# Mutations in a minibinder against a DUF2200 domain-containing protein

The target is a bacterial DUF2200 domain-containing protein.

Target sequence: MARHRIFSTAVASVYPHYVAKAERKGRSRREVDEVICWLTGYDEAGLADVIARQVDLETFFAQAPRVNPNAALITGVICGYRVEEIEDPLMQQIRWMDKLVDEVARGKKMTSILRSGTPGAPAGTSSPPPSD

Starting binder: GLSPRRRRLIRMAEILQERVTDEQWDVVLQGVFDSDMPREEVVARARAVGLSPEDALLVLNYLSGAYRQ

Computed backbone of the complex, before any changes:
């Protein structure tokens, strides 16, 4: 089975680049952690454990407690390519993560980054629930 | 539908990624995970470790998931 070599790359090998990218733009490691945890369902301790144990990207996403269903709302370009057009599911999950970190680095508000666009959901997108 | 040229480029990228050294891989990997890194910088770093600009960009494009089926 031919696999992209990136799938066997440790999260620990990627994470410092994400933090550096965000910090160059005045954002924080906490915000990087927040988008990763939102996407994957890991809590901060779980993410730290993944990094400490050199867990690879394939295993990281395969063992994610809950990939956020609103990840499907992530669209746009990363590295010159549109994330919604990526056909390989694991590569798409990796690029969702890249896109969220890029949005942190570009100064977007966390409430905009953490998509909550399900119909009728009260989660900080279009209108709040009315006081009705 | 992929064109025959694009299918050939994907196959070449798959073969090439198995043959790049760990050092060459790390250079390309930085380009995958840092969207602010310009193409020229990826090329410059790749040349410093013995990987041609064409090969570096071929592997980078493949790993980005940019190829559509």
């Amino acid at each position: 089975m031919a696999r992209h070599r990136i799938f066997s790359t440790a999260v620990a090998s990627v994470y410092p680049h994400y933090v550096a990218k965000a910090e160059r733009k005045g954002r924080s490691r906490r915000e990087v952690d927040e988008v990763i945890c939102w996407l994957t369902g890991y809590d901060e301790a779980g993410l730290a454990d993944v990094i400490a144990r050199q867990v690879d990207l394939e295993t990281f996403f395969a063992q994610a407690p809950r990939v956020n269903p609103n990840a499907a709302l992530i669209t746009g370009v990363i590295c010159g390519y549109r994330v919604e057009e990526i056909e390989d599911p694991l590569m798409q999950q990796i690029r969702w993560m890249d896109k969220l970190v890029d949005e942190v680095a570009r100064g977007k508000k966390m409430t905009s980054i953490l998509r909550s666009g399900t119909p009728g959901a009260p989660a900080g997108t279009s209108s709040p629930p009315p006081s009705d | 539908g992929l064109s025959p040229r694009r299918r050939r480029l994907i196959r070449m990228a798959e073969i090439l990624q198995e043959r790049v050294t760990d050092e060459q891989w790390d250079v390309v990997l930085q380009g995958v995970f840092d969207s602010d890194m310009p193409r020229e910088e990826v090329v410059a770093r790749a040349r410093a470790v013995g990987l041609s600009p064409e090969d570096a960009l071929l592997v980078l494009n493949y790993l980005s998931g940019a190829y559509r089926q």

All structures and changes in binding described here are computed predictions, unconfirmed by measurement.

## Asp22Leu/Asp36Val

Compared with the starting binder, Asp22Leu/Asp36Val is predicted to bind worse. Binder Asp22, in helix 2, forms a salt bridge with target Arg5, while the binder's loop residue Asp36 pairs with target Lys25 and Arg106. Leucine and valine cannot make these bridges, which probably matters, though the two effects cannot be separated. The starting binder remains the parent, the best design so far.

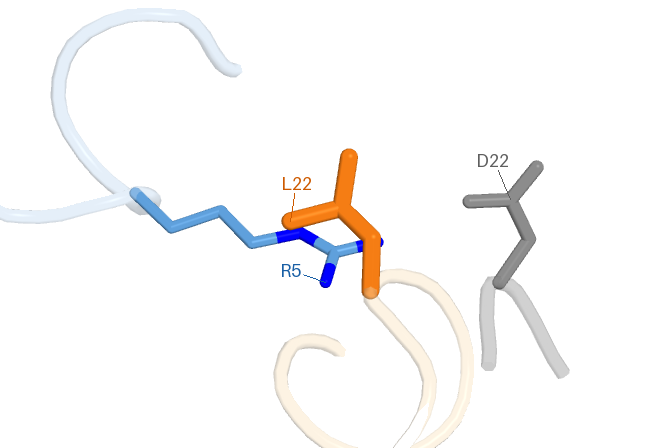
Asp22Leu is laid onto the parent's pose beside target Arg5, with the old side chain gray, the new one orange and the target residue blue. Throughout, dashed lines are the polar contacts of just the one model drawn; some don't hold up in repeat predictions, and the text doesn't count them.

## Phe33Val

If Phe33Val is applied, predicted binding goes down. From helix 2, binder Phe33 rests against target Ile6, Val14, Tyr18, Ile94 and Asp98. The mutant has no reliable bound model, but valine is probably too short to fill this largely hydrophobic pocket.

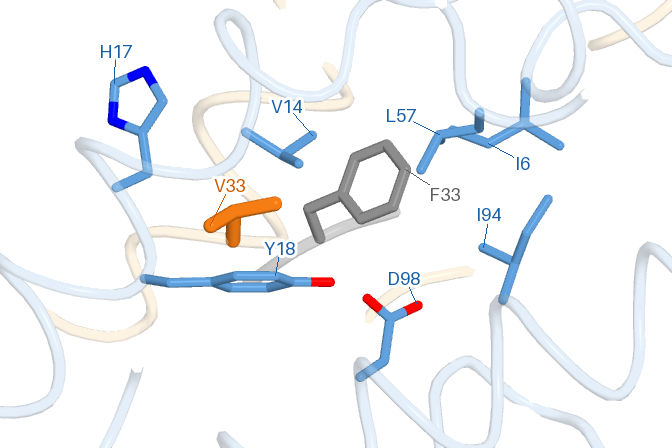
Phe33Val is shown among target residues including Ile6, Val14, Tyr18 and Ile94.

## Ser64Thr

For Ser64Thr, computed binding is lower. Binder Ser64, in helix 4, touches target Tyr81 and hydrogen-bonds to target Arg95. Threonine keeps the hydroxyl, so its extra methyl group may crowd the site or turn that hydroxyl away.

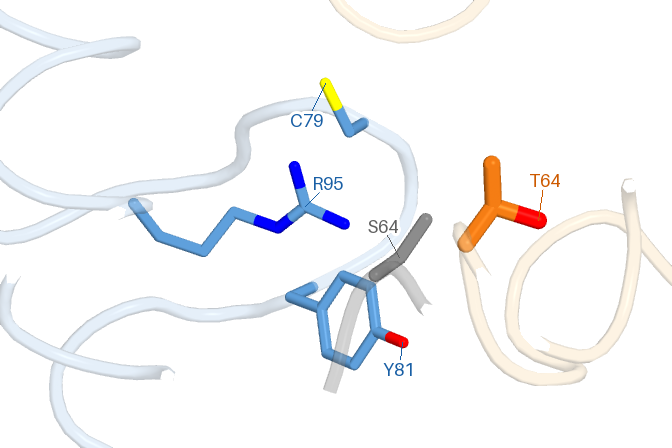
Ser64Thr appears with target Cys79, Tyr81 and Arg95.

## Gln17Trp/Asp36Trp

With Gln17Trp/Asp36Trp, the binder is expected to bind worse. Binder Gln17, in helix 1, lies against target Arg5 and shares hydrogen bonds with it. Tryptophan could disturb that fit, and at binder position 36 it removes the charge that pairs with target Lys25 and Arg106. Either mutation could be responsible.

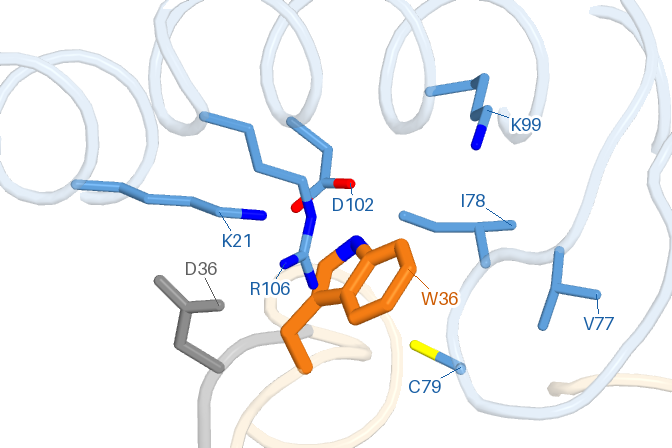
Asp36Trp is overlaid on the parent's pose near target residues including Lys21, Asp102 and Arg106.

## Asp34Leu

In the model, Asp34Leu seems to bind less strongly than the parent. Binder Asp34 sits in the loop after helix 2 and forms a salt bridge with target Arg24. Leucine is similar in shape but nonpolar, so losing the bridge is the likely cost.

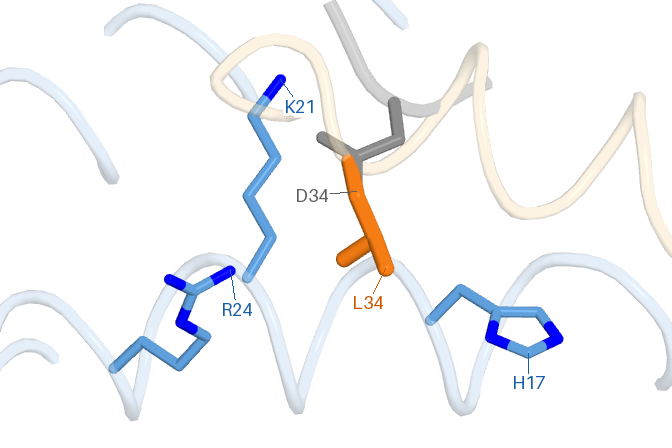
Asp34Leu is drawn with target His17, Lys21 and Arg24.

## Val32Tyr/Ser64Asp

According to the prediction, Val32Tyr/Ser64Asp binds worse than the parent. Binder Val32, in helix 2, contacts target Ile6, and its backbone hydrogen-bonds to target Arg95. Tyrosine may be too bulky there, or aspartate may fit poorly where serine meets target Tyr81. With no dependable structure for the mutant, the question stays open.

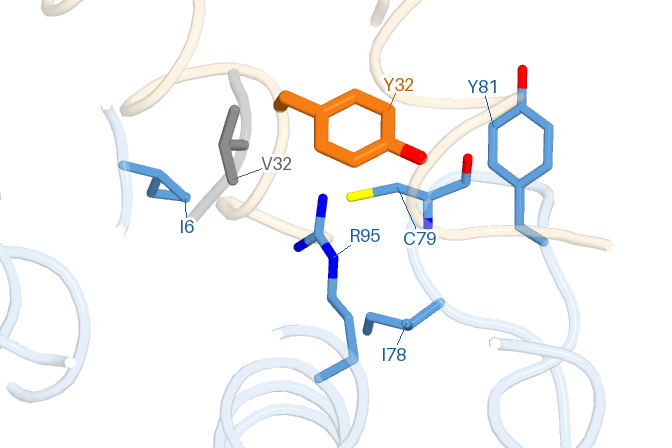
Val32Tyr is placed on the parent's pose with target Ile6, Ile78, Cys79, Tyr81 and Arg95.

## Glu18Gln

Against the parent, Glu18Gln is predicted to bind far better. Binder Glu18, in helix 1, has no steady contact with the target, and glutamine only grazes target His4 and Arg5. Such light contact does not explain so large a gain, although a neutral amide can donate hydrogen bonds where a carboxylate cannot. This mutant becomes the parent.

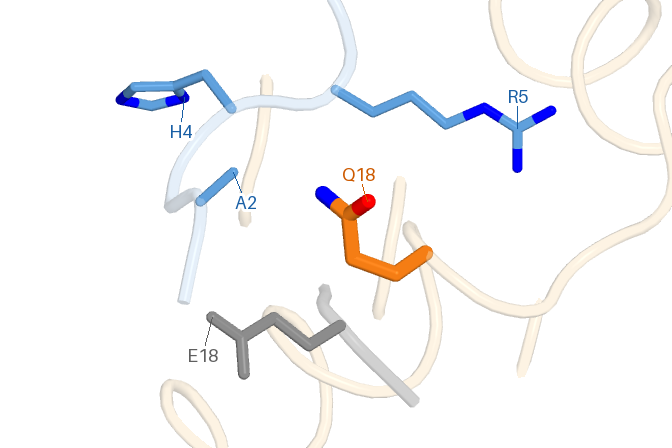
Glu18Gln is shown with target Ala2, His4 and Arg5.

## Phe33Val on the Gln18 parent

If Phe33Val is applied to the new parent, predicted binding drops sharply. The binder's ring still sits among target Ile6, Val14, Tyr18, Ile94 and Asp98 before the change. A loss in both backgrounds suggests that this pocket needs more nonpolar bulk than valine supplies.

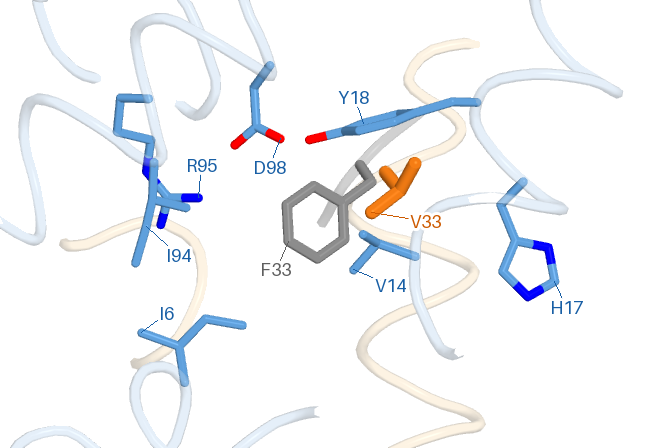
Phe33Val appears with target residues including Ile6, Val14, His17, Tyr18 and Ile94.

## Asp36Glu/Gly65Trp

For Asp36Glu/Gly65Trp, modelled binding is far lower. Glutamate lengthens the acidic side chain facing target Lys25 and Arg106. Tryptophan replaces a binder loop glycine that only brushes target Tyr81, adding bulk and restricting the backbone. This pair alone cannot show which change matters.

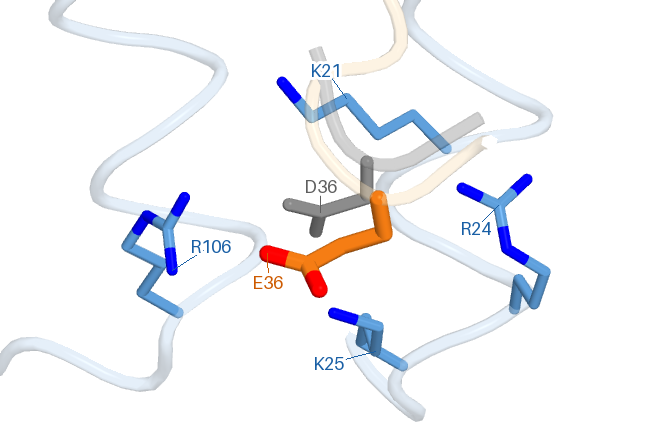
Asp36Glu from the double mutant is laid onto the parent's pose with target Lys21, Arg24, Lys25 and Arg106.

## Asp36Glu

If Asp36Glu is made alone, the binder is expected to bind far worse. A large loss therefore does not require Gly65Trp, whose own effect remains unknown. Binder Asp36 bridges to target Lys25 and Arg106 while lying close to the like charge of target Asp102. An extra methylene may upset that balance even though the charge is conserved.

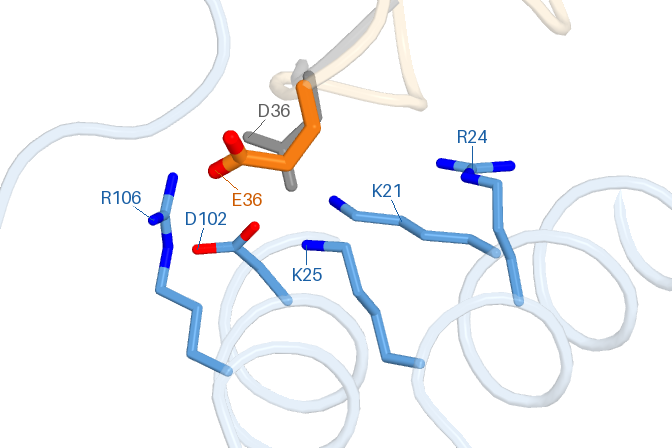
Asp36Glu is overlaid on the parent's pose with target Lys21, Arg24, Lys25, Asp102 and Arg106.

## Glu14Gln/Asp34Glu

As modelled, Glu14Gln/Asp34Glu seems to bind much less strongly than the parent. Binder Glu14, in helix 1, scarcely reaches target Ala2, whereas binder Asp34 leans on target Lys21 and pairs with target Arg24. A longer acid might misplace that salt bridge, but neither mutation is tested alone.

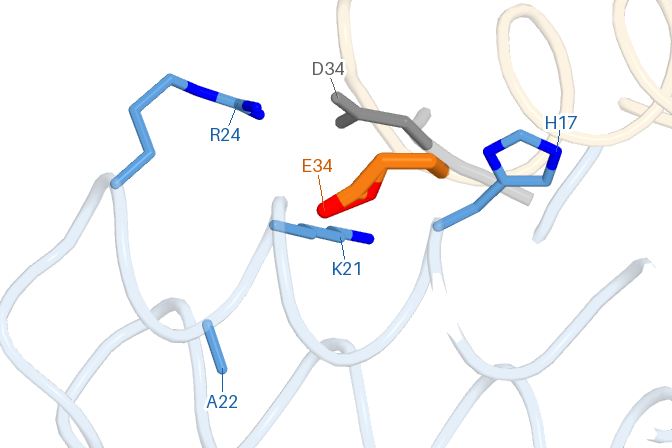
Asp34Glu is set on the parent's pose beside target His17, Lys21, Ala22 and Arg24.

## Gln18Ser

The prediction has Gln18Ser binding far worse than the parent. Binder Gln18 makes only glancing contact with target His4 and Arg5, and the mutant cannot be placed reliably. Serine is also neutral, so removing glutamate's charge is apparently not enough. Glutamine's reach or its amide may be what counts.

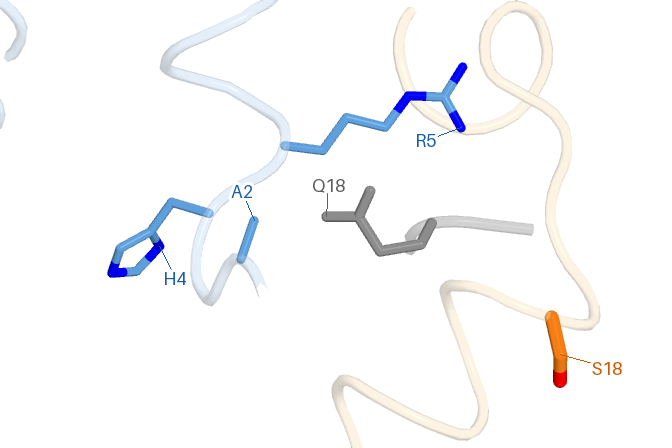
Gln18Ser is laid onto the parent's pose near target Ala2, His4 and Arg5.

## Val28Ile

Relative to the parent, Val28Ile is predicted to bind better. Neither residue makes steady contact with the target from this helix 2 position, but elsewhere binder Leu63 gains a contact with target Ile6. The larger side chain may act indirectly, by adjusting the packing between the binder's helices. Ile28 joins Gln18 in the parent.

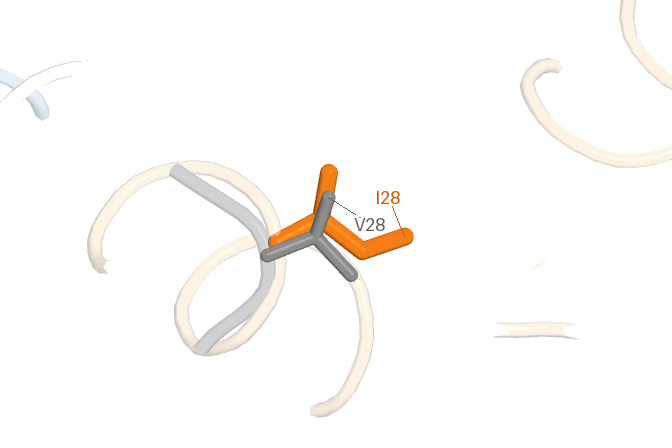
Val28Ile is shown with no target residue close enough to draw.

## Gln17Tyr/Trp25Glu

If Gln17Tyr/Trp25Glu is applied, computed binding goes up. Binder Tyr17 keeps glutamine's packing against target His4 and Arg5, and its own backbone still bonds to Arg5, but the hydrogen bonds to the backbone of target Arg3 and Arg5 disappear. In helix 2, binder Glu25 gives up tryptophan's contact with target Ile6. It lies against target Arg5 and Thr9, keeps the hydrogen bond to Thr9 and adds a salt bridge to Arg5.

Other contacts shift too. The backbone of binder Thr21 now bonds to target Arg5. Binder Phe33 leaves target Ile6, meets target His17 and bonds through its backbone to target Arg24, while binder Leu29 loses target Thr9 and Ser13. The new salt bridge plausibly helps, but neither mutation can be credited alone. Both pass into the parent.

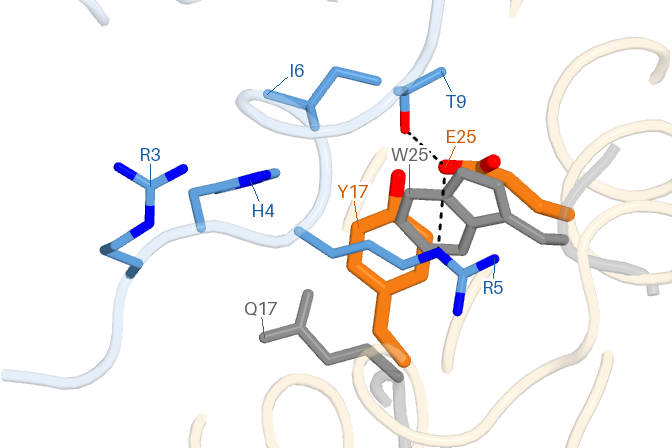
Gln17Tyr/Trp25Glu appears with target Arg3, His4, Arg5, Ile6 and Thr9.

## Asp26Thr

For Asp26Thr, predicted binding is far lower. Binder Asp26, in helix 2, hydrogen-bonds to target His17. Threonine may fail to reproduce that bond, and its branching near the backbone is generally unfavorable in a helix.

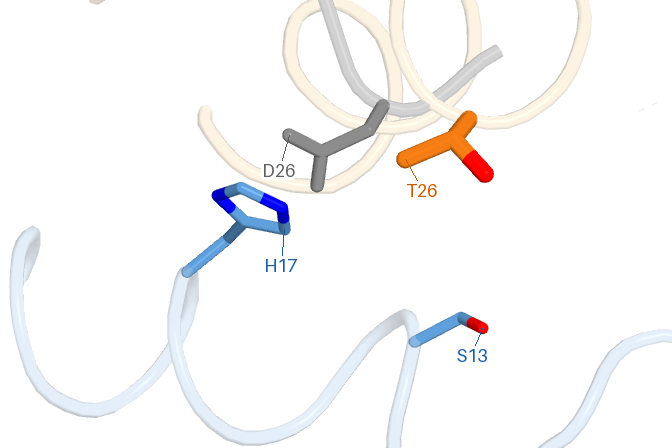
Asp26Thr is drawn with target Ser13 and His17.

## Thr21Arg

With Thr21Arg, the binder is expected to bind far worse. Binder Thr21, in the loop before helix 2, bonds to target Arg5 through its backbone, which arginine could in principle also do. The contacts thus leave the loss unexplained. Threonine may cap the helix, or the added positive charge may repel target Arg5.

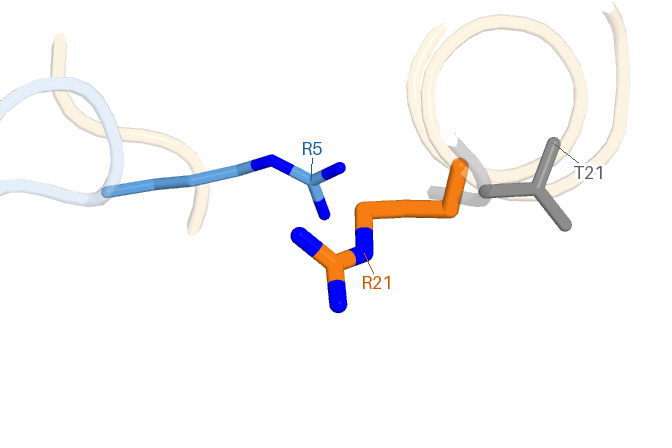
Thr21Arg is overlaid on the parent's pose beside target Arg5.

## What the target wants from a binder

The best design carries Gln17Tyr/Glu18Gln/Trp25Glu/Val28Ile. It is predicted to bind far better than the starting binder, and its interface is modelled with confidence.

Final binder: GLSPRRRRLIRMAEILYQRVTDEQEDVILQGVFDSDMPREEVVARARAVGLSPEDALLVLNYLSGAYRQ

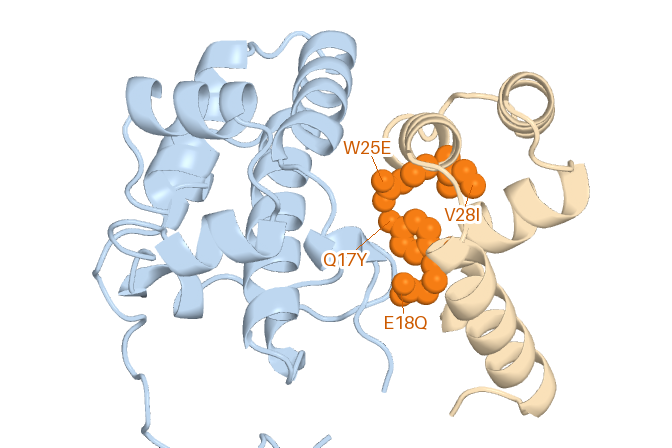
The final complex shows the target in pale blue and the binder in pale orange, with side chains that differ from the start as orange spheres.

The predictions favor a binder that surrounds target Arg5. Binder Asp22 and Glu25 supply salt bridges, Tyr17 and Val20 supply packing, and the backbones of Tyr17, Val20 and Thr21 add hydrogen bonds. At binder position 18, glutamine is preferred to glutamate or serine, and in the final model it bonds to the backbone of target Arg3.

They also favor a large aromatic side chain at binder position 33, against target Val14, His17 and Tyr18. Short acids suit binder positions 26 and 34, facing target His17 and Arg24 respectively. Binder Leu29 and Gln30 help cover target His17, while binder Tyr62 reaches target His4 and binder Arg68 meets target Gly80 and Tyr81. Away from the contacts, isoleucine is preferred to valine at binder position 28.

The predictions argue against shrinking binder Phe33, replacing the interface aspartates with hydrophobic residues, or introducing arginine at 21 or threonine at 26. Even conservative changes deserve caution: Asp36Glu and Ser64Thr both lower predicted binding in earlier parents, although neither position is among the final model's contacts.